The binder covered a largely helical surface of the phage head-tail adapter protein from Bacillaceae. Two phenylalanines and a tyrosine lay there among small alanines and aliphatic side chains, with an arginine and a lysine adding positive charge. Every statement about binding below rests on computed structures and their computed evaluation, not on experiments.

Target sequence: MSRWSEVIKFVKVEQTTDDDGFPVTTETVGDNVFANKKSVRSAEFYQAAQQGFELQVMFEVRSIDYNDERILLWCEKKYEIVRTYEKTDIIELVCRIFDGVRA

Starting minibinder, 79 residues: EPEVSEAELRELKSAMVTIIERVIREGGSENSLLRSHVERMASLFEMVENGEKPPTEENVDEIYDAGMDVIWAFHEANQ

Here is the predicted structure of the unmutated complex.
Amino acid sequence: MSRWSEVIKFVKVEQTTDDDGFPVTTETVGDNVFANKKSVRSAEFYQAAQQGFELQVMFEVRSIDYNDERILLWCEKKYEIVRTYEKTDIIELVCRIFDGVRA
Amino acid sequence: EPEVSEAELRELKSAMVTIIERVIREGGSENSLLRSHVERMASLFEMVENGEKPPTEENVDEIYDAGMDVIWAFHEANQ
């Protein structure tokens, strides 16, 4: 399997103003970004089972492709980027399921 | 084709049971989509356990993938 085989899309969240002058939050889905998936499927499964169904996934992307987004799409599912670890030309993204609605 | 260890299969079964118990405890048994994902995960594991499918990495990975579908469906149902 070649490296950089996963595809993600960053989601940029911006506060804008509608035609009536009221603030509105917008989401812009970015272009495809190639990534390495660093987390292992079995470990993700066991962690989620033990940790209240909190699914965590980890990616590496090239630092030039990352602009401090907080949300990404992978396999059409939203993930929240909760931590980043920058290396020279690579940045690691620690992600969890995006849970945008809380009861 | 390499097969996963019996220890891994036991750990997988334990985790699967934990997931199923959590779904039932949180009231998810009445959600048809969530229930179908649970049934798929359990069916795939049963095929391996009863010898219908060998416990290869490919077949076990399918069980892990089904488990991820349960977890995602659970989150969507509890929004």
């Amino acid at each position: 399997m070649s490296r950089w085989s996963e595809v993600i899309k960053f989601v940029k969240v911006e506060q804008t103003t509608d035609d009536d002058g009221f603030p509105v939050t917008t989401e812009t889905v970015g272009d495809n970004v190639f990534a390495n998936k660093k987390s292992v499927r079995s470990a993700e499964f066991y962690q989620a089972a033990q940790q209240g169904f909190e699914l965590q996934v980890m990616f590496e992307v090239r630092s030039i492709d990352y602009n401090d987004e907080r949300i990404l799409l992978w396999c059409e599912k939203k993930y929240e980027i909760v931590r980043t670890y920058e290396k020279t030309d690579i940045i690691e993204l620690v992600c969890r399921i995006f849970d945008g609605v809380r009861a | 084709e390499p097969e996963v260890s019996e220890a891994e299969l036991r750990e997988l079964k334990s985790a699967m049971v934990t997931i199923i118990e959590r779904v039932i405890r949180e009231g998810g048994s009445e959600n048809s989509l969530l229930r179908s994902h649970v049934e798929r995960m359990a069916s795939l594991f049963e095929m391996v356990e009863n010898g219908e499918k060998p416990p290869t990495e490919e077949n076990v990975d399918e069980i892990y993938d089904a488990g991820m579908d349960v977890i995602w469906a659970f989150h969507e149902a509890n929004q």

Binder helix 1 lay against target F45, Y46, A49, G52 and F53, and helix 2 reached target F45 through binder M41. Helix 3 shared this aromatic patch and extended from target R41 to K77, Y79 and I97. The starting design was the first running best, and all mutations were in the binder.

## Trial 1

L12T greatly reduced predicted binding and was discarded. Binder L12 had rested against target F45, and the variant could not be placed reliably on the target. Threonine is shorter, more polar and less suited to helices, so it probably covered that ring poorly.

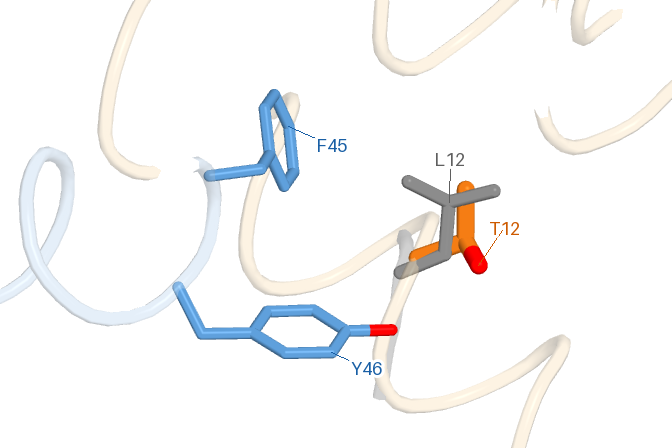
L12T near target F45 and Y46, with the variant laid onto the earlier pose (old side chain gray, new one orange, target residues blue). Throughout, dashed lines are the polar contacts of just the one model drawn; the description keeps to bonds found in a majority of the models.

## Trial 2

V23F+D61W+W72F was expected to be a much weaker binder, and the starting design stayed. No dependable complex emerged. Binder V23 had touched target F53, D61 had formed a salt bridge with target R41, and W72 had hydrogen-bonded to target Y79. The replacements could preserve neither polar interaction, but their separate effects were unresolved.

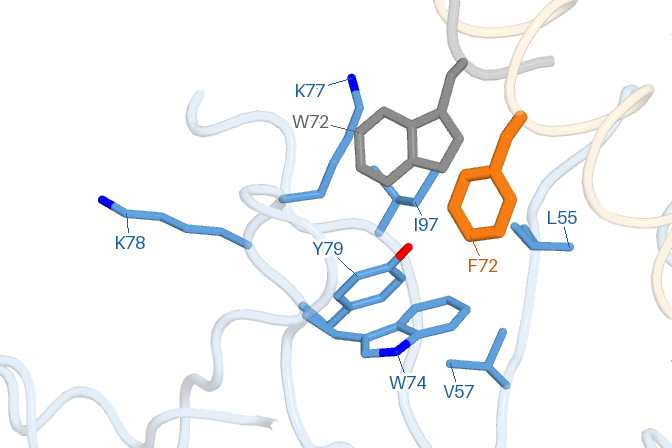
W72F with target L55, K77, Y79, I97 and neighbouring residues.

## Trial 3

W72L+F74W improved predicted binding and became the running best. Binder L72 gave up the tryptophan's contacts with target K77, Y79 and I97, including the hydrogen bond, and met target L55 instead. Binder W74 kept the contact with target F53 using a larger ring. Either the aliphatic pairing or the broader aromatic surface may have helped.

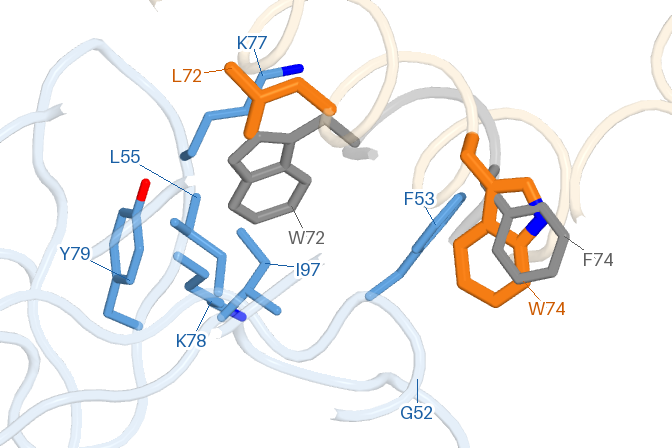
W72L+F74W with target residues including F53, L55, K77, Y79 and I97.

## Trial 4

With M68I, predicted binding improved, and the mutation was carried forward. The methionine had contacted target E44, F45 and L55, whereas the isoleucine contacted target R41, F45 and L55. A branched, less flexible side chain may have filled this space with a smaller loss of freedom on binding.

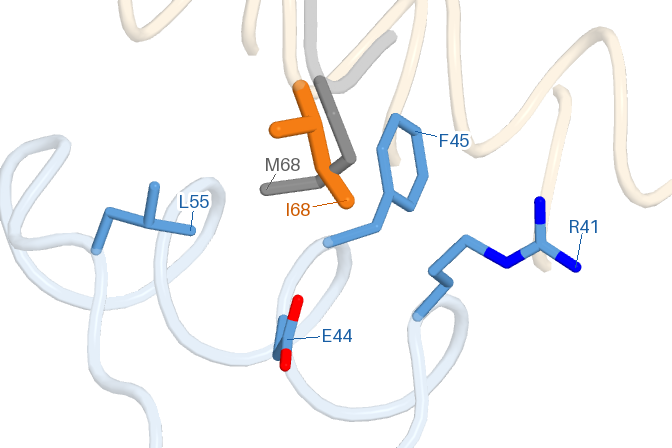
M68I among target R41, E44, F45 and L55.

## Trial 5

E11Y+I19W+H75P sharply reduced predicted binding, gave no trustworthy pose and was dropped. Binder E11 had met target Y46, I19 had sat among target F45, A49 and F53, and H75 had hydrogen-bonded to the backbone of target F53. Tryptophan may have crowded its site, while proline cannot donate that bond and tends to break helices.

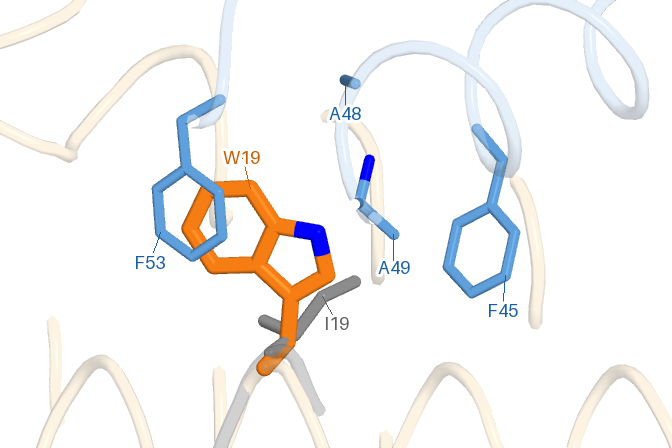
I19W laid onto the earlier pose, with target F45, A48, A49 and F53.

## Trial 6

R22N+D65E+E76M left predicted binding essentially unchanged and was not adopted. Binder N22 still met target F53, and E65 preserved the salt bridge to target R41. Binder M76 only grazed target K77, with which the glutamate had paired, and binder I68 lost target L55. The salt bridge at position 76 thus seemed dispensable, unless another mutation compensated.

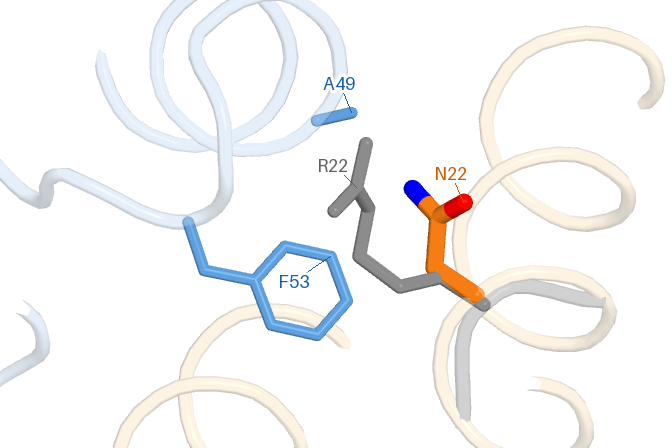
R22N beside target A49 and F53.

## Trial 7

E11L+I19V+D65E was expected to be a stronger binder and became the running best. Each position kept its target partners: Y46 for binder L11, F45, A49 and F53 for binder V19, and R41 for binder E65. Target F45 gained a contact with binder M41 and lost one with binder I68. Leucine plausibly suited the tyrosine ring better than a charged glutamate, although no mutation was isolated.

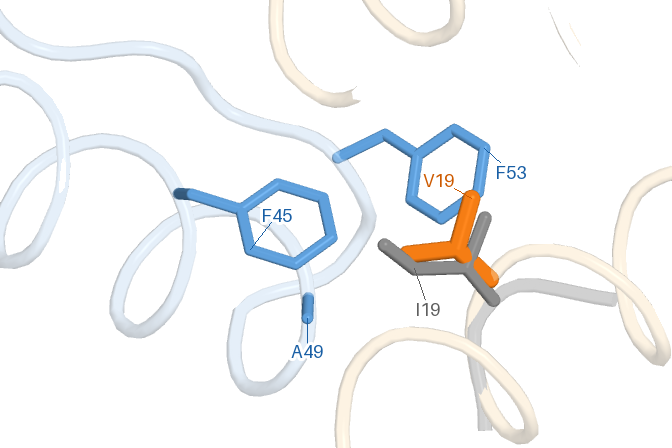
I19V among target F45, A49 and F53.

## Trial 8

L12F+V19I+E65K reduced predicted binding and was not kept. The pose shifted, with binder F12 reaching target R41 and S42 as well as F45, while I19 kept the valine's partners. Binder K65 lost the salt bridge to target R41, which gained one with binder E8. Charge reversal near the arginine and added bulk at position 12 were both plausible causes.

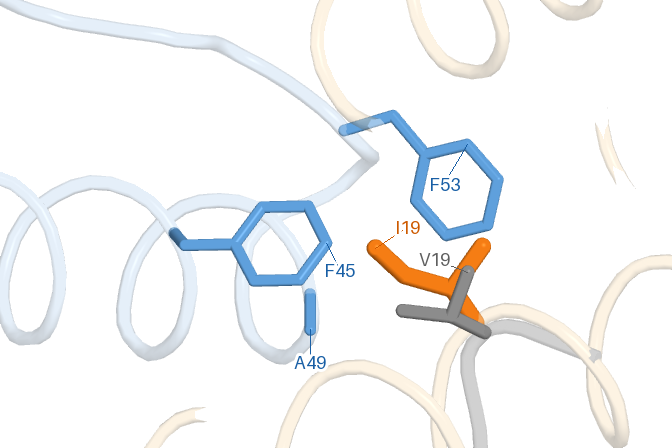
V19I with target F45, A49 and F53.

## Trial 9

V19L alone greatly reduced predicted binding, so valine stayed. It had nestled among target F45, A49 and F53, whereas the leucine variant had no reliable placement. Both valine and isoleucine had been accommodated here, which suggested that the site favored branching at the beta carbon and that hydrophobicity was not enough.

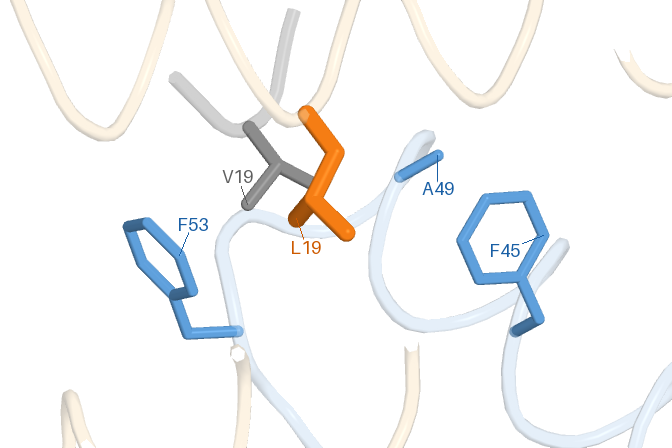
V19L with target F45, A49 and F53.

## Trial 10

E8R+Y64N+L72I was expected to be a far weaker binder and was set aside. Binder N64 hydrogen-bonded to the backbone of target R41 and S42 but lost the tyrosine's contacts with target F45 and Y46. Binder R8 remained peripheral, I72 still met target L55, and binder V23 lost target F53. The missing aromatic ring was a likely, though unisolated, cause.

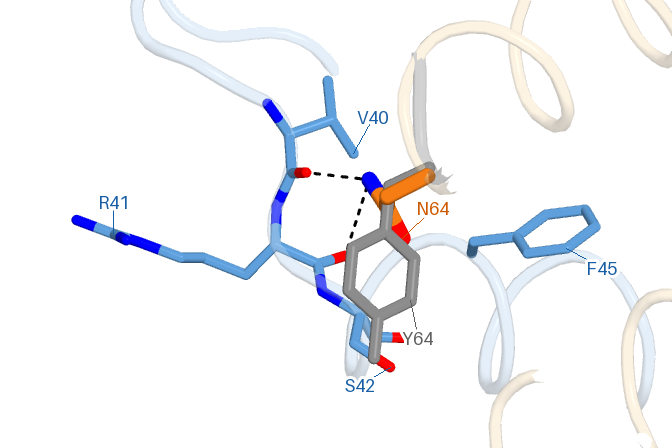
Y64N with target V40, R41, S42 and F45, the old binder laid onto the new pose.

## Trial 11

With M16N+I68A+E76I, predicted binding was greatly reduced, and the running best stood. The variant's position on the target was uncertain. Binder M16 had only brushed target F45, I68 had contacted target R41, E44 and L55, and E76 had paired with target K77. Alanine may have left a gap within the interface.

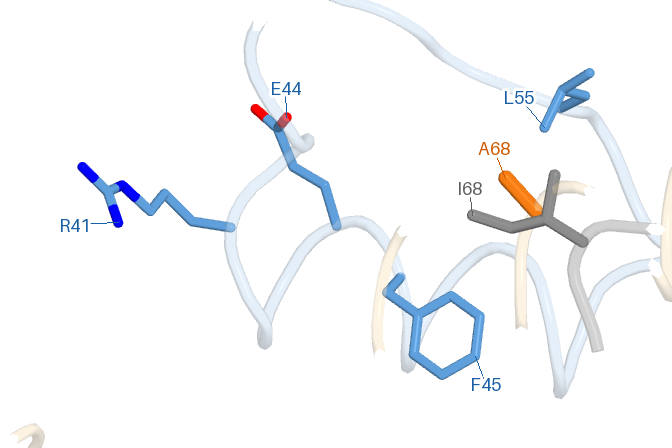
I68A among target R41, E44, F45 and L55.

## Trial 12

Y64F left predicted binding about the same, and tyrosine was retained. Phenylalanine kept the contacts with target R41, S42, F45 and Y46, losing only the hydrogen bond to Y46. The hydroxyl therefore appeared to contribute little while the ring was present.

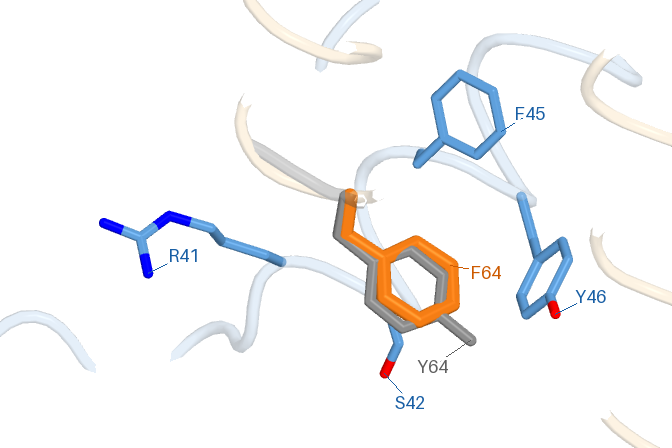
Y64F against target R41, S42, F45 and Y46.

## Trial 13

L12Y+V19W strongly reduced predicted binding and was discarded, with no credible complex obtained. Binder L12 and V19 had both contacted target F45, and V19 also target A49 and F53. Large aromatic replacements probably kept helix 1 from seating closely.

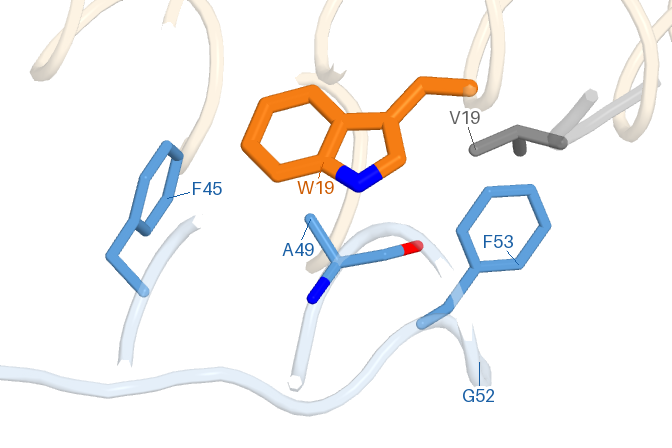
V19W with target F45, A49, G52 and F53.

## Trial 14

L11I+G67L+N78M was expected to be a much weaker binder and was dropped. Binder I11 still met target Y46, and M78 had no consistent partner. Binder L67 pressed against target F45 and Y46, where glycine had made almost no contact. The pose moved, and binder L12, A15 and V19 all lost target F45, suggesting that the new leucine displaced helix 1.

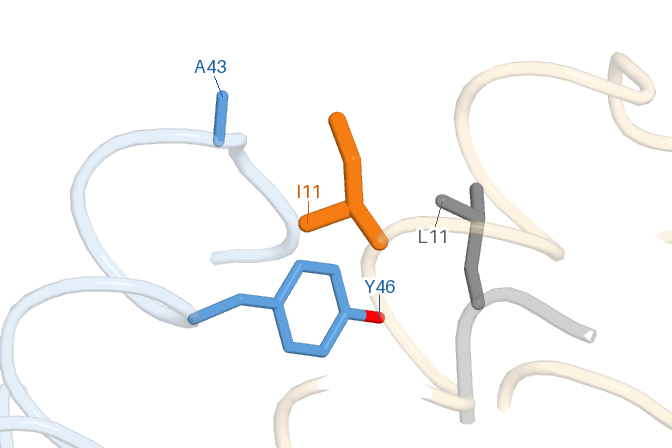
L11I beside target A43 and Y46.

## Trial 15

Y64Q+H75K greatly reduced predicted binding and was not carried forward. No pose could be trusted. Binder Y64 had covered target R41, S42, F45 and Y46, while H75 had engaged target I97 and the F53 backbone. Flexible polar chains probably substituted poorly for one or both rings.

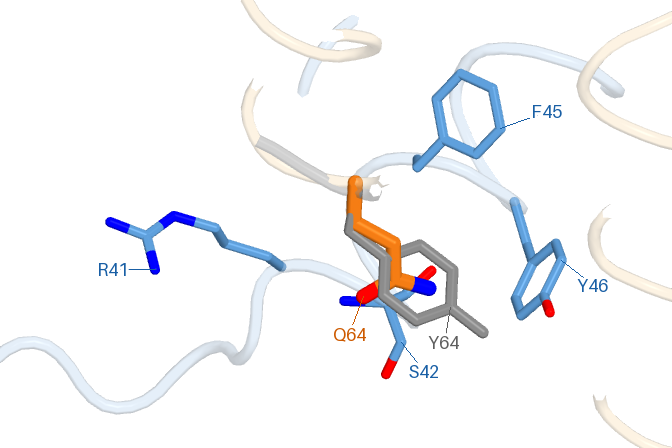
Y64Q laid onto the earlier pose, with target R41, S42, F45 and Y46.

## Trial 16

After E76D, predicted binding was effectively unchanged, and the running best kept glutamate. Aspartate maintained the salt bridge with target K77, presumably because the flexible lysine could adjust to a shorter partner.

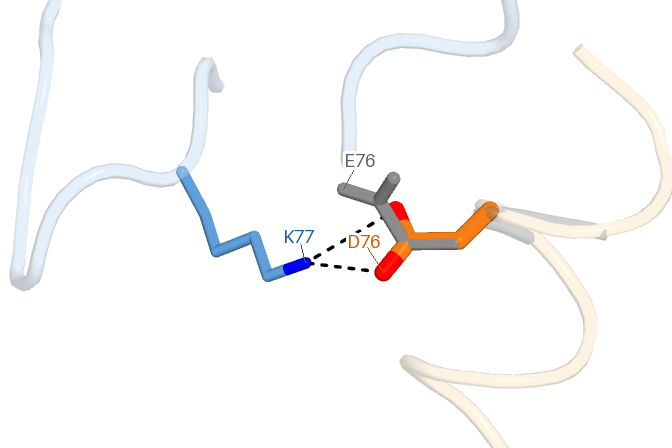
E76D beside target K77.

## Trial 17

V19K+E65D was expected to be a far weaker binder and was rejected, lacking any well-defined pose. Aspartate at binder position 65 had paired with target R41 in earlier designs. The likelier cause was therefore the lysine, which brought a long, charged chain to the nonpolar site formed by target F45, A49 and F53.

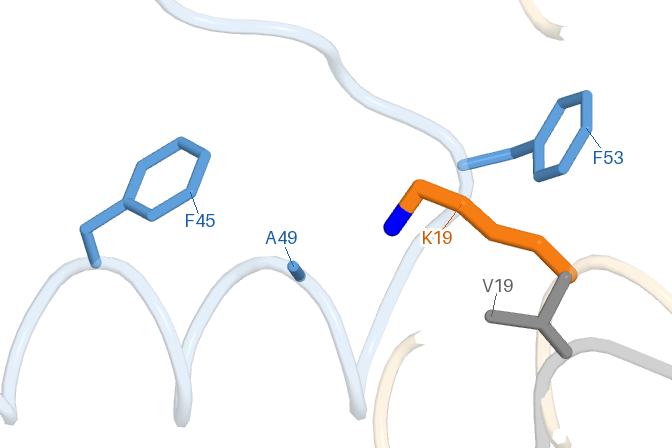
V19K with target F45, A49 and F53.

## Trial 18

A15W+M41L+Y64Q sharply reduced predicted binding and was not kept. Binder W15 still contacted target F45 and Y46, but the pose shifted, and binder L12, V19 and L41 no longer held target F45. Binder Q64 hydrogen-bonded to target S39, Y46 and the V40 backbone. Those bonds apparently did not offset the lost nonpolar contacts, which the bulky tryptophan may have pried apart.

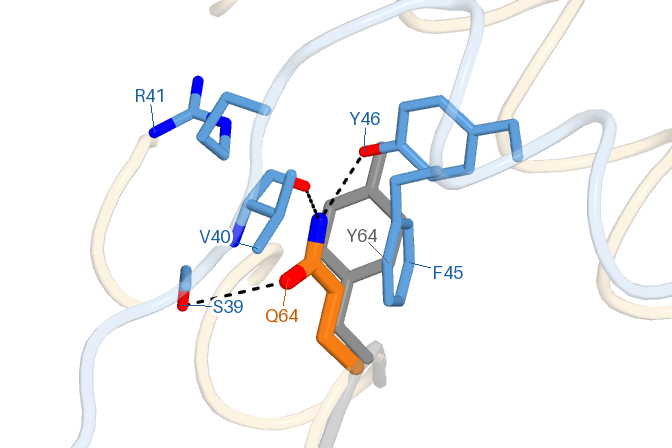
Y64Q with target S39, V40, R41, F45 and Y46, the old binder laid onto the new pose.

## Trial 19

V23A+M41F+I68M reduced predicted binding, leaving the running best in place. Binder A23 and F41 still met target F53 and F45, respectively. Binder M68 and I71 gained target F45, while D61 lost its salt bridge to target R41. These mixed changes did not clearly explain the result, although it agreed with the preference for isoleucine in trial 4.

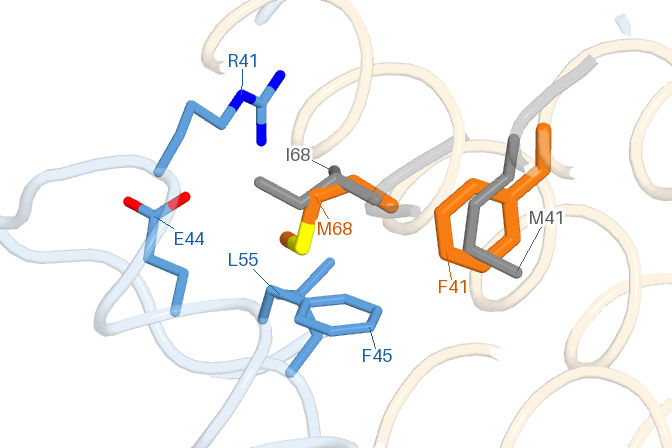
I68M+M41F with target R41, E44, F45 and L55.

## The best design and the target's preferences

The best design came from trial 7 and carried E11L+I19V+D65E+M68I+W72L+F74W. It was expected to be a much stronger binder than the starting design, and its interface was modelled with confidence.

Final sequence: EPEVSEAELRLLKSAMVTVIERVIREGGSENSLLRSHVERMASLFEMVENGEKPPTEENVDEIYEAGIDVILAWHEANQ

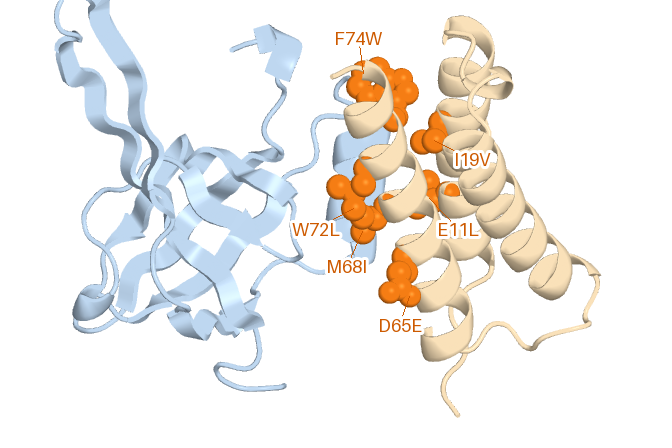
The whole final complex, with the target pale blue, the binder pale orange and side chains that differ from the start as orange spheres.

The predictions favored closely fitted nonpolar coverage of target F45, Y46 and F53. On binder helix 1, this meant leucine at 12 and a beta-branched residue at 19, accompanied by L11, a small A15 and V23. On helix 3, it meant an aromatic ring at 64, with or without a hydroxyl, and isoleucine over methionine at 68. Binder L72 and W74 were favored as a pair, facing target L55 and F53.

Around this core, the favored design placed acidic residues at 61 and 65 against target R41 and kept binder H75 bonded to the target F53 backbone, while position 76 was tolerant. The predictions disfavored threonine at binder position 12 and leucine at 19. On the less direct evidence of combined mutations, they also argued against bulk at 12, 15, 19 or 67, positive charge at 19 or 65, proline at 75, and trading the ring at 64 for a polar amide.